Researcher: The target is a DUF2384 domain-containing protein from Hyphomicrobiales: MSNLARKQTADNLRGRAGILAEAEAAALSGSALRLAPSRVKAALAPHFDANEIESVVAPHRTLQRRVARGEALTEDESDRAVRLARIADHAERVFGDSDKAGRWLRKPVPALHGRTPVELLQTETGARKVEDELIRIDHGIFG

The starting antibody Fv is: VH: EVQLQQSGAELVRPGALVKLSCKASGFSLTRLIIHWVKQRPEQGLEWIGWIVPISGYIIYDPRFRGKASITADTSSNTAYLQLSSLTSEDAAVYYCATRRIGGRRGVLYWGQGTTLTVSA VL: DIQMTQSPSSLFASLGGKVTITCKASQDIFDLLAWFQHKPGKGPRLLIHYDNIRAPGIPSRFSGSGSGRDYSFSISNLEPEDIATYYCLQQLYLGTFGGGTKLEIK

Backbone model:
């Protein structure tokens, strides 16, 4: 296996889809999920800035320390990273496009009492409300 | 392939209640989302609401709350639209339409429509 | 509530020609817009969804474009079977049809 092919395989595993697949496999096997901080930053960057990631996943100081020591995120930190990845993935499926999903995540939503989806992702309850709205939009789409 | 068979034409009096049916075949209703649409020649198409029969979750357009009641019976694979306190404005053709939950985007199935006439 | 303004309400066109129909939403609908063809005695037929993606089996002479609040639908190389009423539908909140465009072909 060439170095380029090995790198492309590693990049696929580091993408948002790879994180979601790994989380599913861990859940179904009862294994602990512990993601590398650099994978999380790279996978979430298309939709979330550093402040948003740090406010949800782990504080800036904690993330920097884990990177410096070569440490993975804890299970809880990894679950919060999966929360962000899942919502971004779901929004892309509903809107059919990464840019449209990103714009929707930043717009006040009447069904969310005028809050933006991004600001609701700080808690699991808020994220569940965002996901319920995405499900409602998806169910209303003919086709 | 999903097929939707709607009940036959109805002639009813003002103030009455009617229950229109939409029977699905080819797929279980529990794997479908059922929409209802009202069509009047001069007013065009109006979306009434939808039901997710597996969960029982229902959404109505505000204009149809108190007028329409959407239900589903998974044992008969049939969805229903009930219209109450009928007036001449309820006279229309009513369509049911469906897509599969998790199915291919852009695939939509329609019933043949049910004509409702309201006369004194 | 999202309102849809569809224009024109009616069109006359020649066989082999091209027509364009527009819909304007009262707010950004993130390209969650569909175009339907409706003929008497049949349920509406989905032509375009997500603004510009043809449904399976729809000929390429049907096309859509737009973004934000402003959307267009075109039929080129008009055929007699295209005589119908056409509707846009926003699908972001609760679903709202445009007022429709009746197409006549000579």
């Amino acid at each position: 296996m060439s170095n380029l092919a090995r790198k492309q395989t590693a990049d696929n595993l580091r993408g948002r889809a790879g994180i979601l697949a790994e989380a599913e496999a861990a859940a179904l096997s009862g294994s602990a999920l512990r993601l590398a901080p650099s994978r999380v930053k790279a996978a979430l960057a298309p939709h979330f800035d550093a402040n948003e990631i740090e406010s949800v996943v782990a504080p800036h100081r904690t993330l920097q320390r884990r990177v410096a020591r070569g440490e993975a995120l804890t299970e809880d930190e990894s679950d919060r990273a999966v929360r962000l990845a899942r919502i971004a993935d779901h929004a892309e499926r509903v809107f059919g496009d990464s840019d449209k999903a990103g714009r929707w995540l930043r717009k006040p939503v009447p069904a969310l009492h005028g809050r933006t989806p991004v600001e609701l992702l700080q808690t699991e309850t808020g994220a569940r409300k965002v996901e319920d709205e995405l499900i409602r939009i998806d169910h209303g789409i003919f086709g | 392939e999903v097929q939707l068979q709607q009940s036959g034409a109805e002639l009813v009096r003002p103030g009455a209640l009617v229950k229109l049916s939409c029977k699905a075949s080819g797929f279980s209703l529990t794997r479908l989302i059922i929409h209802w649409v009202k069509q009047r020649p001069e007013q065009g198409l109006e979306w009434i609401g939808w039901i997710v029969p597996i969960s029982g979750y229902i959404i109505y357009d505000p204009r149809f709350r108190g007028k329409a009641s959407i239900t589903a019976d998974t044992s008969s694979n049939t969805a229903y639209l009930q219209l109450s306190s009928l007036t001449s404005e309820d006279a229309a053709v009513y369509y049911c339409a469906t897509r599969r939950i998790g199915g291919r985007r852009g695939v939509l199935y329609w019933g043949q429509g049910t004509t409702l006439t309201v006369s004194a | 509530d999202i309102q849809m303004t569809q224009s024109p309400s009616s069109l006359f066109a020649s066989l082999g020609g091209k027509v364009t129909i527009t819909c304007k939403a009262s707010q950004d609908i993130f390209d969650l817009l569909a175009w339907f063809q409706h003929k008497p005695g049949k349920g509406p037929r989905l032509l375009i969804h997500y603004d510009n993606i043809r449904a399976p089996g729809i000929p390429s002479r049907f096309s859509g474009s737009g973004s934000g609040r402003d959307y267009s639908f075109s039929i080129s190389n008009l055929e007699p079977e295209d005589i119908a009423t056409y509707y846009c539908l926003q699908q972001l909140y609760l679903g709202t049809f445009g007022g429709g465009t009746k197409l006549e072909i000579k």

Where do they meet?

Modeller: The heavy chain mainly meets the target's tail, R136 to G143. The light chain shares that tail and reaches a patch comprising target F95, K100, R103, W104 and K107. Numbering is sequential along each chain. All structures and outcomes here are model predictions, untested by experiment.

Researcher: What do light-chain F30H and L32F do in CDR-L1?

Modeller: Computed binding goes down sharply. F30 lies against target F95, R103, W104 and K107, and L32 against F95 and I141. The variant has no reliable pose. Histidine is more polar and phenylalanine bulkier than what each replaces, so either could spoil the fit.

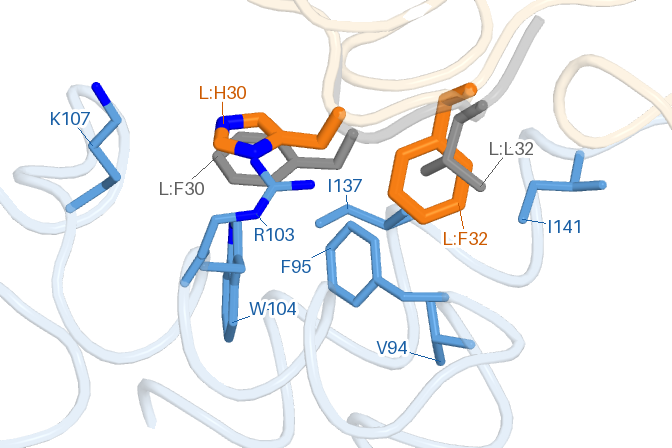
Light-chain F30H and L32F overlaid on the earlier pose near target F95, W104 and I141, with old side chains gray, new ones orange and target residues blue. Dashes in these pictures mark polar contacts in a single prediction; a bond that most other predictions lack is treated as absent in the text.

Researcher: What about heavy-chain R105N, in CDR-H3, with light-chain D28Y?

Modeller: Computed binding holds about level. Position 105 loses its salt bridge to target D138 but still hydrogen-bonds to the G143 backbone, and heavy-chain R104 takes over the bridge. Light-chain Y28 only grazes target R103, which aspartate pairs with. Gains and losses may cancel.

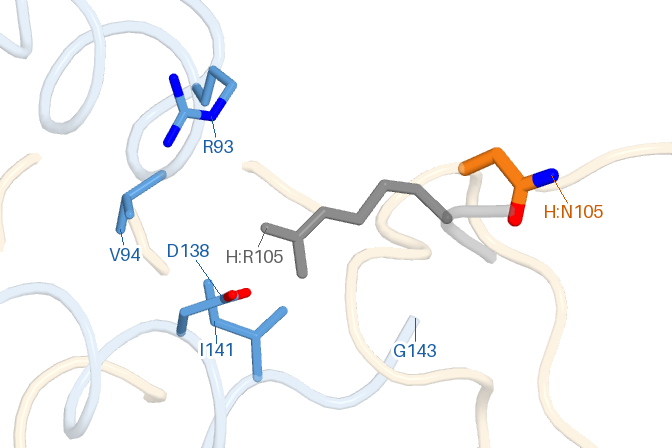
Heavy-chain R105N near target R93, D138 and G143.

Researcher: And heavy-chain I33Y with light-chain Q91Y?

Modeller: That pair is computed to be unfavorable. Heavy-chain Y33 still touches target H139, while light-chain 91 shifts from I141 to G143. Heavy-chain H35 loses its hydrogen bond to the H139 backbone, and W50 its contact with that residue. The added rings may crowd the tail.

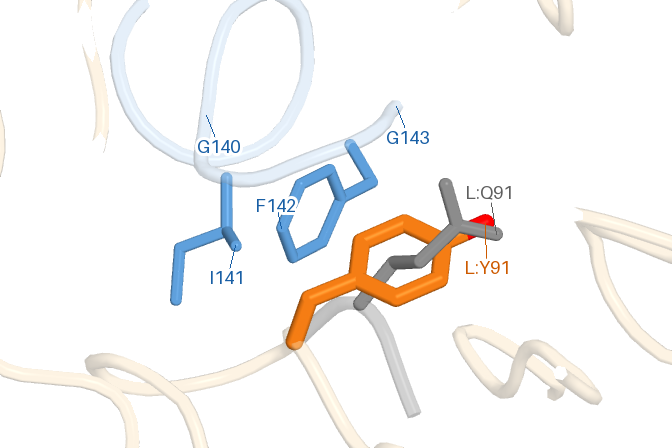
Light-chain Q91Y near target I141, F142 and G143.

Researcher: How do light-chain F30Y and D31K fare?

Modeller: They are computed to be strongly unfavorable, with no dependable pose. D31 forms a salt bridge with target K100, so lysine would replace attraction with repulsion. That is a plausible cause, though the hydroxyl added at light-chain 30 could contribute.

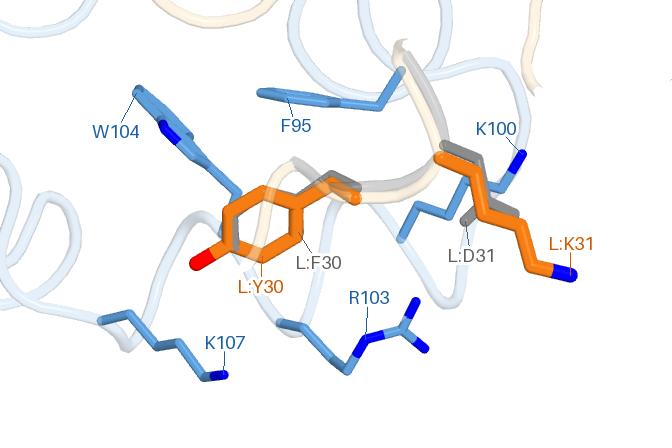
Light-chain F30Y and D31K near target F95, K100 and W104.

Researcher: What happens with light-chain Q91K and Y93E, in CDR-L3?

Modeller: Computed binding goes up, and this becomes the running best. Q91 rests against target I141, whereas K91 hydrogen-bonds to the backbone of I137, D138 and F142. Lysine's amino group suits the carbonyls exposed at a helix end. Light-chain 93 trades contact with target V109 for a salt bridge to K107 and contact with P110. Either change could drive the gain. Nearby contacts rearrange too, with light-chain Y50 leaving target V94 and F95.

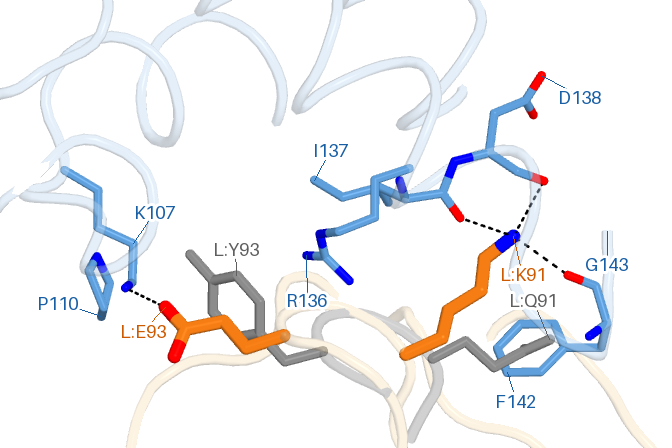
Light-chain Q91K and Y93E near target K107, P110, I137, D138 and F142.

Researcher: On that background, what does heavy-chain R99H do?

Modeller: Computed binding barely moves. Histidine gives up arginine's hydrogen bonds to the backbone of target D138 and G140 but stays against F142 and G143. Heavy-chain H35, V37 and W47 gain contact with F142, which may compensate. The running best keeps arginine.

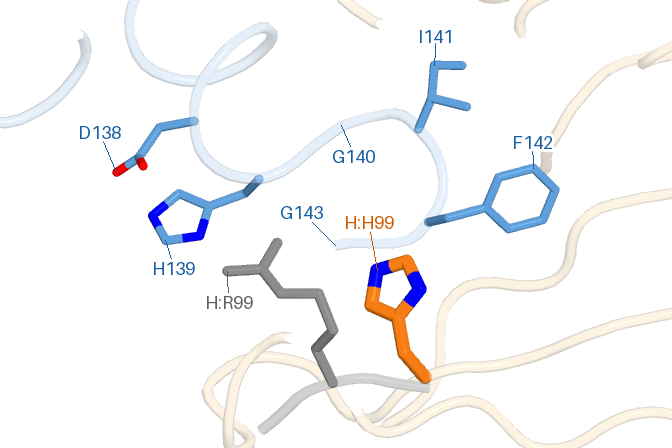
Heavy-chain R99H near target D138, G140, F142 and G143.

Researcher: And light-chain Y50V, in CDR-L2?

Modeller: The change is computed to be roughly neutral. Tyrosine now lies against target F142 and G143, while the smaller valine makes no lasting contact. Heavy-chain H35 and W47 pick up F142, so the tail seems able to resettle without this ring. The change is not retained.

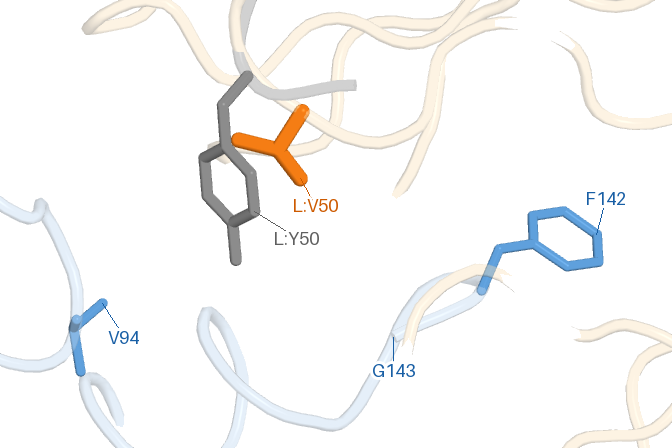
Light-chain Y50V near target V94, F142 and G143.

Researcher: What about heavy-chain G106N with light-chain F30H?

Modeller: Computed binding goes down steeply, and the pose becomes uncertain. Heavy-chain G106 shares a backbone hydrogen bond with target G143, and adding a side chain could distort its loop. F30H again removes the phenyl ring from the patch around target F95. Its recurrence is suggestive, but neither change is isolated.

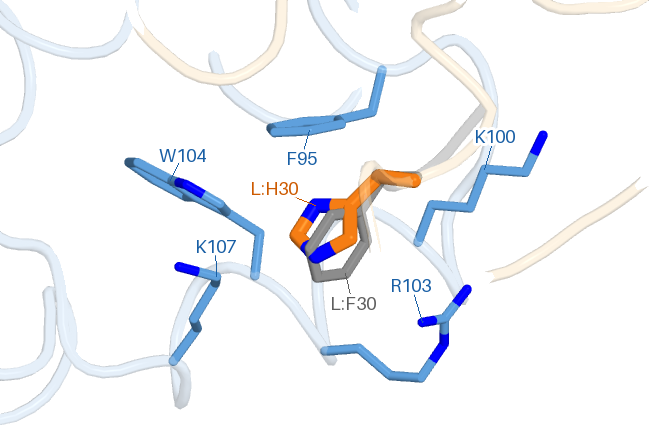
Light-chain F30H overlaid on the earlier pose near target F95, R103 and W104.

Researcher: What if light-chain E93D shortens that acid?

Modeller: Computed binding is essentially unchanged. Aspartate holds neither the salt bridge to target K107 nor the contact with P110, so those appear dispensable. That hints that K91 matters more in the earlier gain, without proving it. E93 stays.

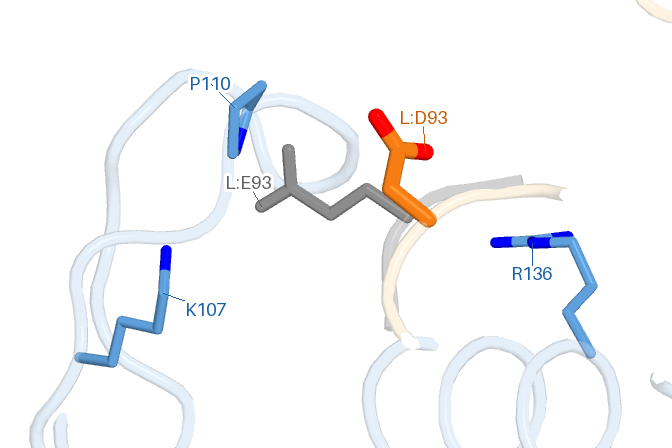
Light-chain E93D near target K107 and P110.

Researcher: How about light-chain F30W and L89V?

Modeller: Together they are computed to be highly unfavorable. Tryptophan keeps target F95, W104 and K107 but loses K100 and R103, and the bridge from light-chain D28 to R103 disappears. L89 touches target I141 and F142, whereas valine scarcely reaches F142. An oversized ring, an underfilled pocket or both could be responsible.

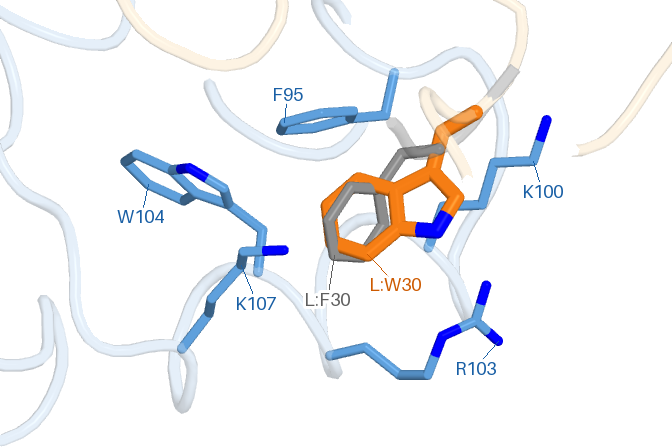
Light-chain F30W near target F95, K100, R103, W104 and K107.

Researcher: And heavy-chain R105N with light-chain L32S?

Modeller: Computed binding goes down a long way, with no trustworthy pose. In the running best, heavy-chain R105 hydrogen-bonds to the target R93 backbone and touches G143, while light-chain L32 covers F95. Small, polar serine would cover that ring poorly. Since R105N is tolerated in an earlier pairing, L32S is the likelier cause.

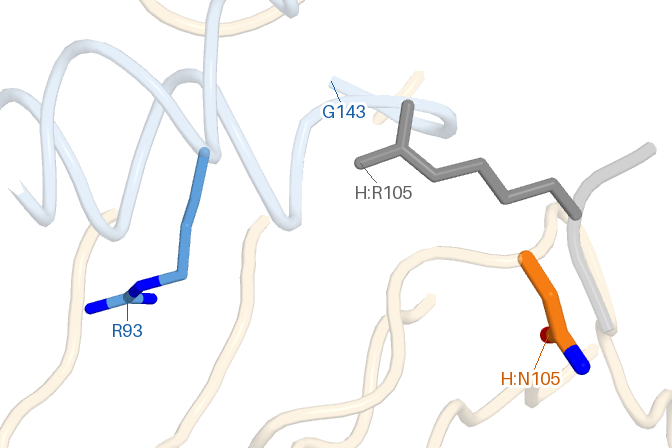
Heavy-chain R105N near target R93 and G143.

Researcher: What do light-chain F30Y and K91R give?

Modeller: This variant is computed to be unfavorable. Tyrosine touches the same target residues as phenylalanine. Arginine hydrogen-bonds to the backbone of target I137 and I141, losing lysine's bonds to D138 and F142. Target F142 also leaves light-chain L46 and H49 for heavy-chain L108 and W110. The broader arginine tip may reseat the tail, though a cost from tyrosine remains possible.

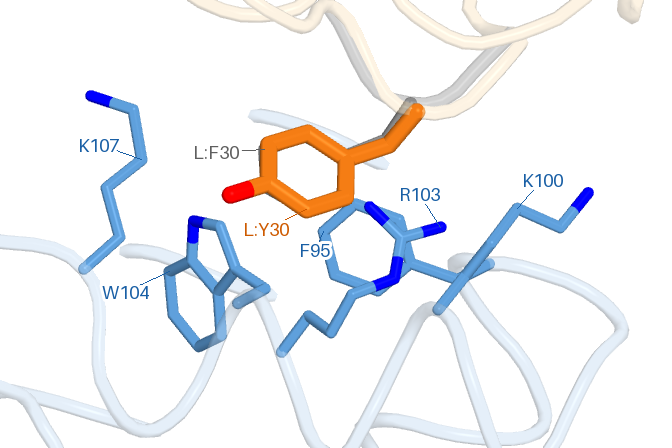
Light-chain F30Y near target F95, K100, R103, W104 and K107.

Researcher: What does heavy-chain R105N do alone?

Modeller: It is computed to be favorable and joins the running best. Position 105 exchanges its hydrogen bond to the target R93 backbone for a backbone-to-backbone bond with G143. Heavy-chain R104 gains a salt bridge to target D138 and contact with G143, despite approaching the like-charged R93. Removing one arginine seemingly lets its neighbor settle better. This also points to light-chain L32S as the problem in the previous R105N pairing.

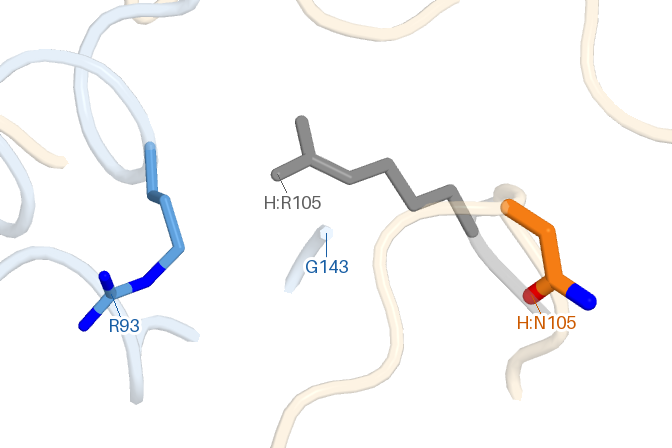
Heavy-chain R105N beside target R93 and G143.

Researcher: What about light-chain D28T with the framework change H49M?

Modeller: Computed binding goes down. Threonine loses the salt bridge to target R103 and only brushes R103 and K107. Methionine keeps histidine's contact with target F142 and adds G143, but light-chain K91 loses its bond to the D138 backbone. The lost polar contacts may outweigh the extra packing.

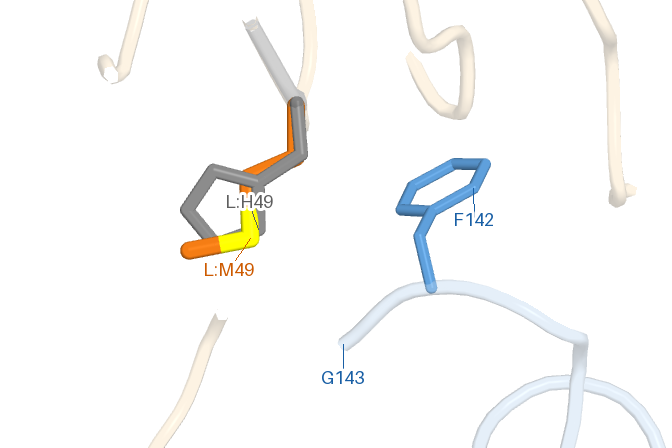
Light-chain H49M near target F142 and G143.

Researcher: And heavy-chain V52E with light-chain L32A?

Modeller: These are computed to be very unfavorable. Heavy-chain V52 rests on target H139, which glutamate hardly touches. Light-chain A32 loses target F95 and just skims F142. The links from heavy-chain R104 to target D138 and from N105 to G143 also disappear. Losing leucine fits the earlier pattern, although the new charge may share the blame.

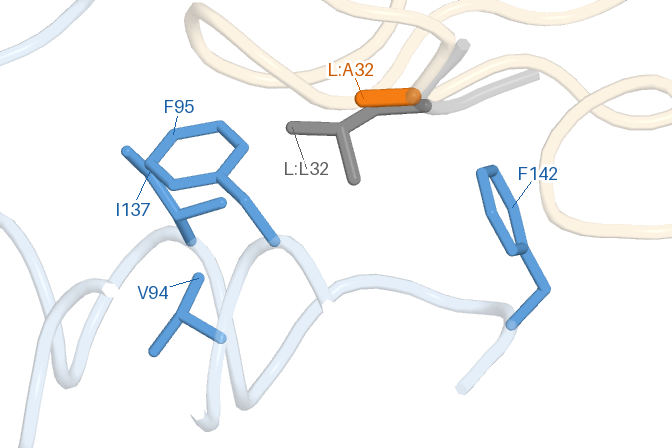
Light-chain L32A near target F95 and F142.

Researcher: How do light-chain D31N and Y50K fare?

Modeller: Computed binding goes down here. Asparagine reduces the salt bridge with target K100 to a hydrogen bond. Lysine swaps contact with target F142 and G143 for a bridge to D138, while heavy-chain I33, H35 and W50 lose contacts with H139. The new bridge apparently fails to offset those losses.

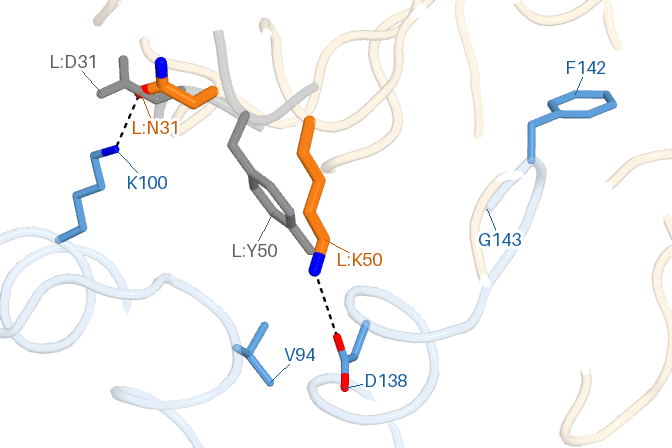
Light-chain Y50K and D31N near target K100, D138, F142 and G143.

Researcher: Which design is best overall?

Modeller: The one carrying light-chain Q91K and Y93E and heavy-chain R105N. Its computed binding is far above the start's, and its interface is confidently predicted: VH: EVQLQQSGAELVRPGALVKLSCKASGFSLTRLIIHWVKQRPEQGLEWIGWIVPISGYIIYDPRFRGKASITADTSSNTAYLQLSSLTSEDAAVYYCATRRIGGRNGVLYWGQGTTLTVSA VL: DIQMTQSPSSLFASLGGKVTITCKASQDIFDLLAWFQHKPGKGPRLLIHYDNIRAPGIPSRFSGSGSGRDYSFSISNLEPEDIATYYCLQKLELGTFGGGTKLEIK

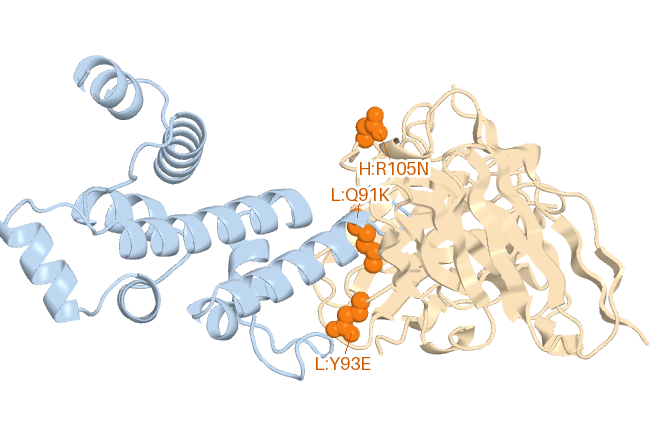
The whole final complex, with the target pale blue, the binder pale orange and side chains that differ from the start as orange spheres.

Researcher: What does this target want from a binder?

Modeller: The predictions favor hydrophobic cover for target F95, from phenylalanine at light-chain 30 and leucine at 32, flanked by acids at 28 and 31 facing target R103 and K100. Every variant altering light-chain 30 or 32 loses computed binding, though always alongside another change.

For the tail, they favor lysine at light-chain 91 bonding to the backbone, leucine at 89 against target I141 and F142, and heavy-chain I33, H35, W50 and V52 around H139. Asparagine at heavy-chain 105 appears to free R104 to pair with target D138. Heavy-chain 99 and light-chain 50 and 93 each tolerate a substitution.

The predictions argue against resizing the hydrophobic residues over target F95, removing or reversing the flanking acids, and adding bulk or charge that unseats the tail.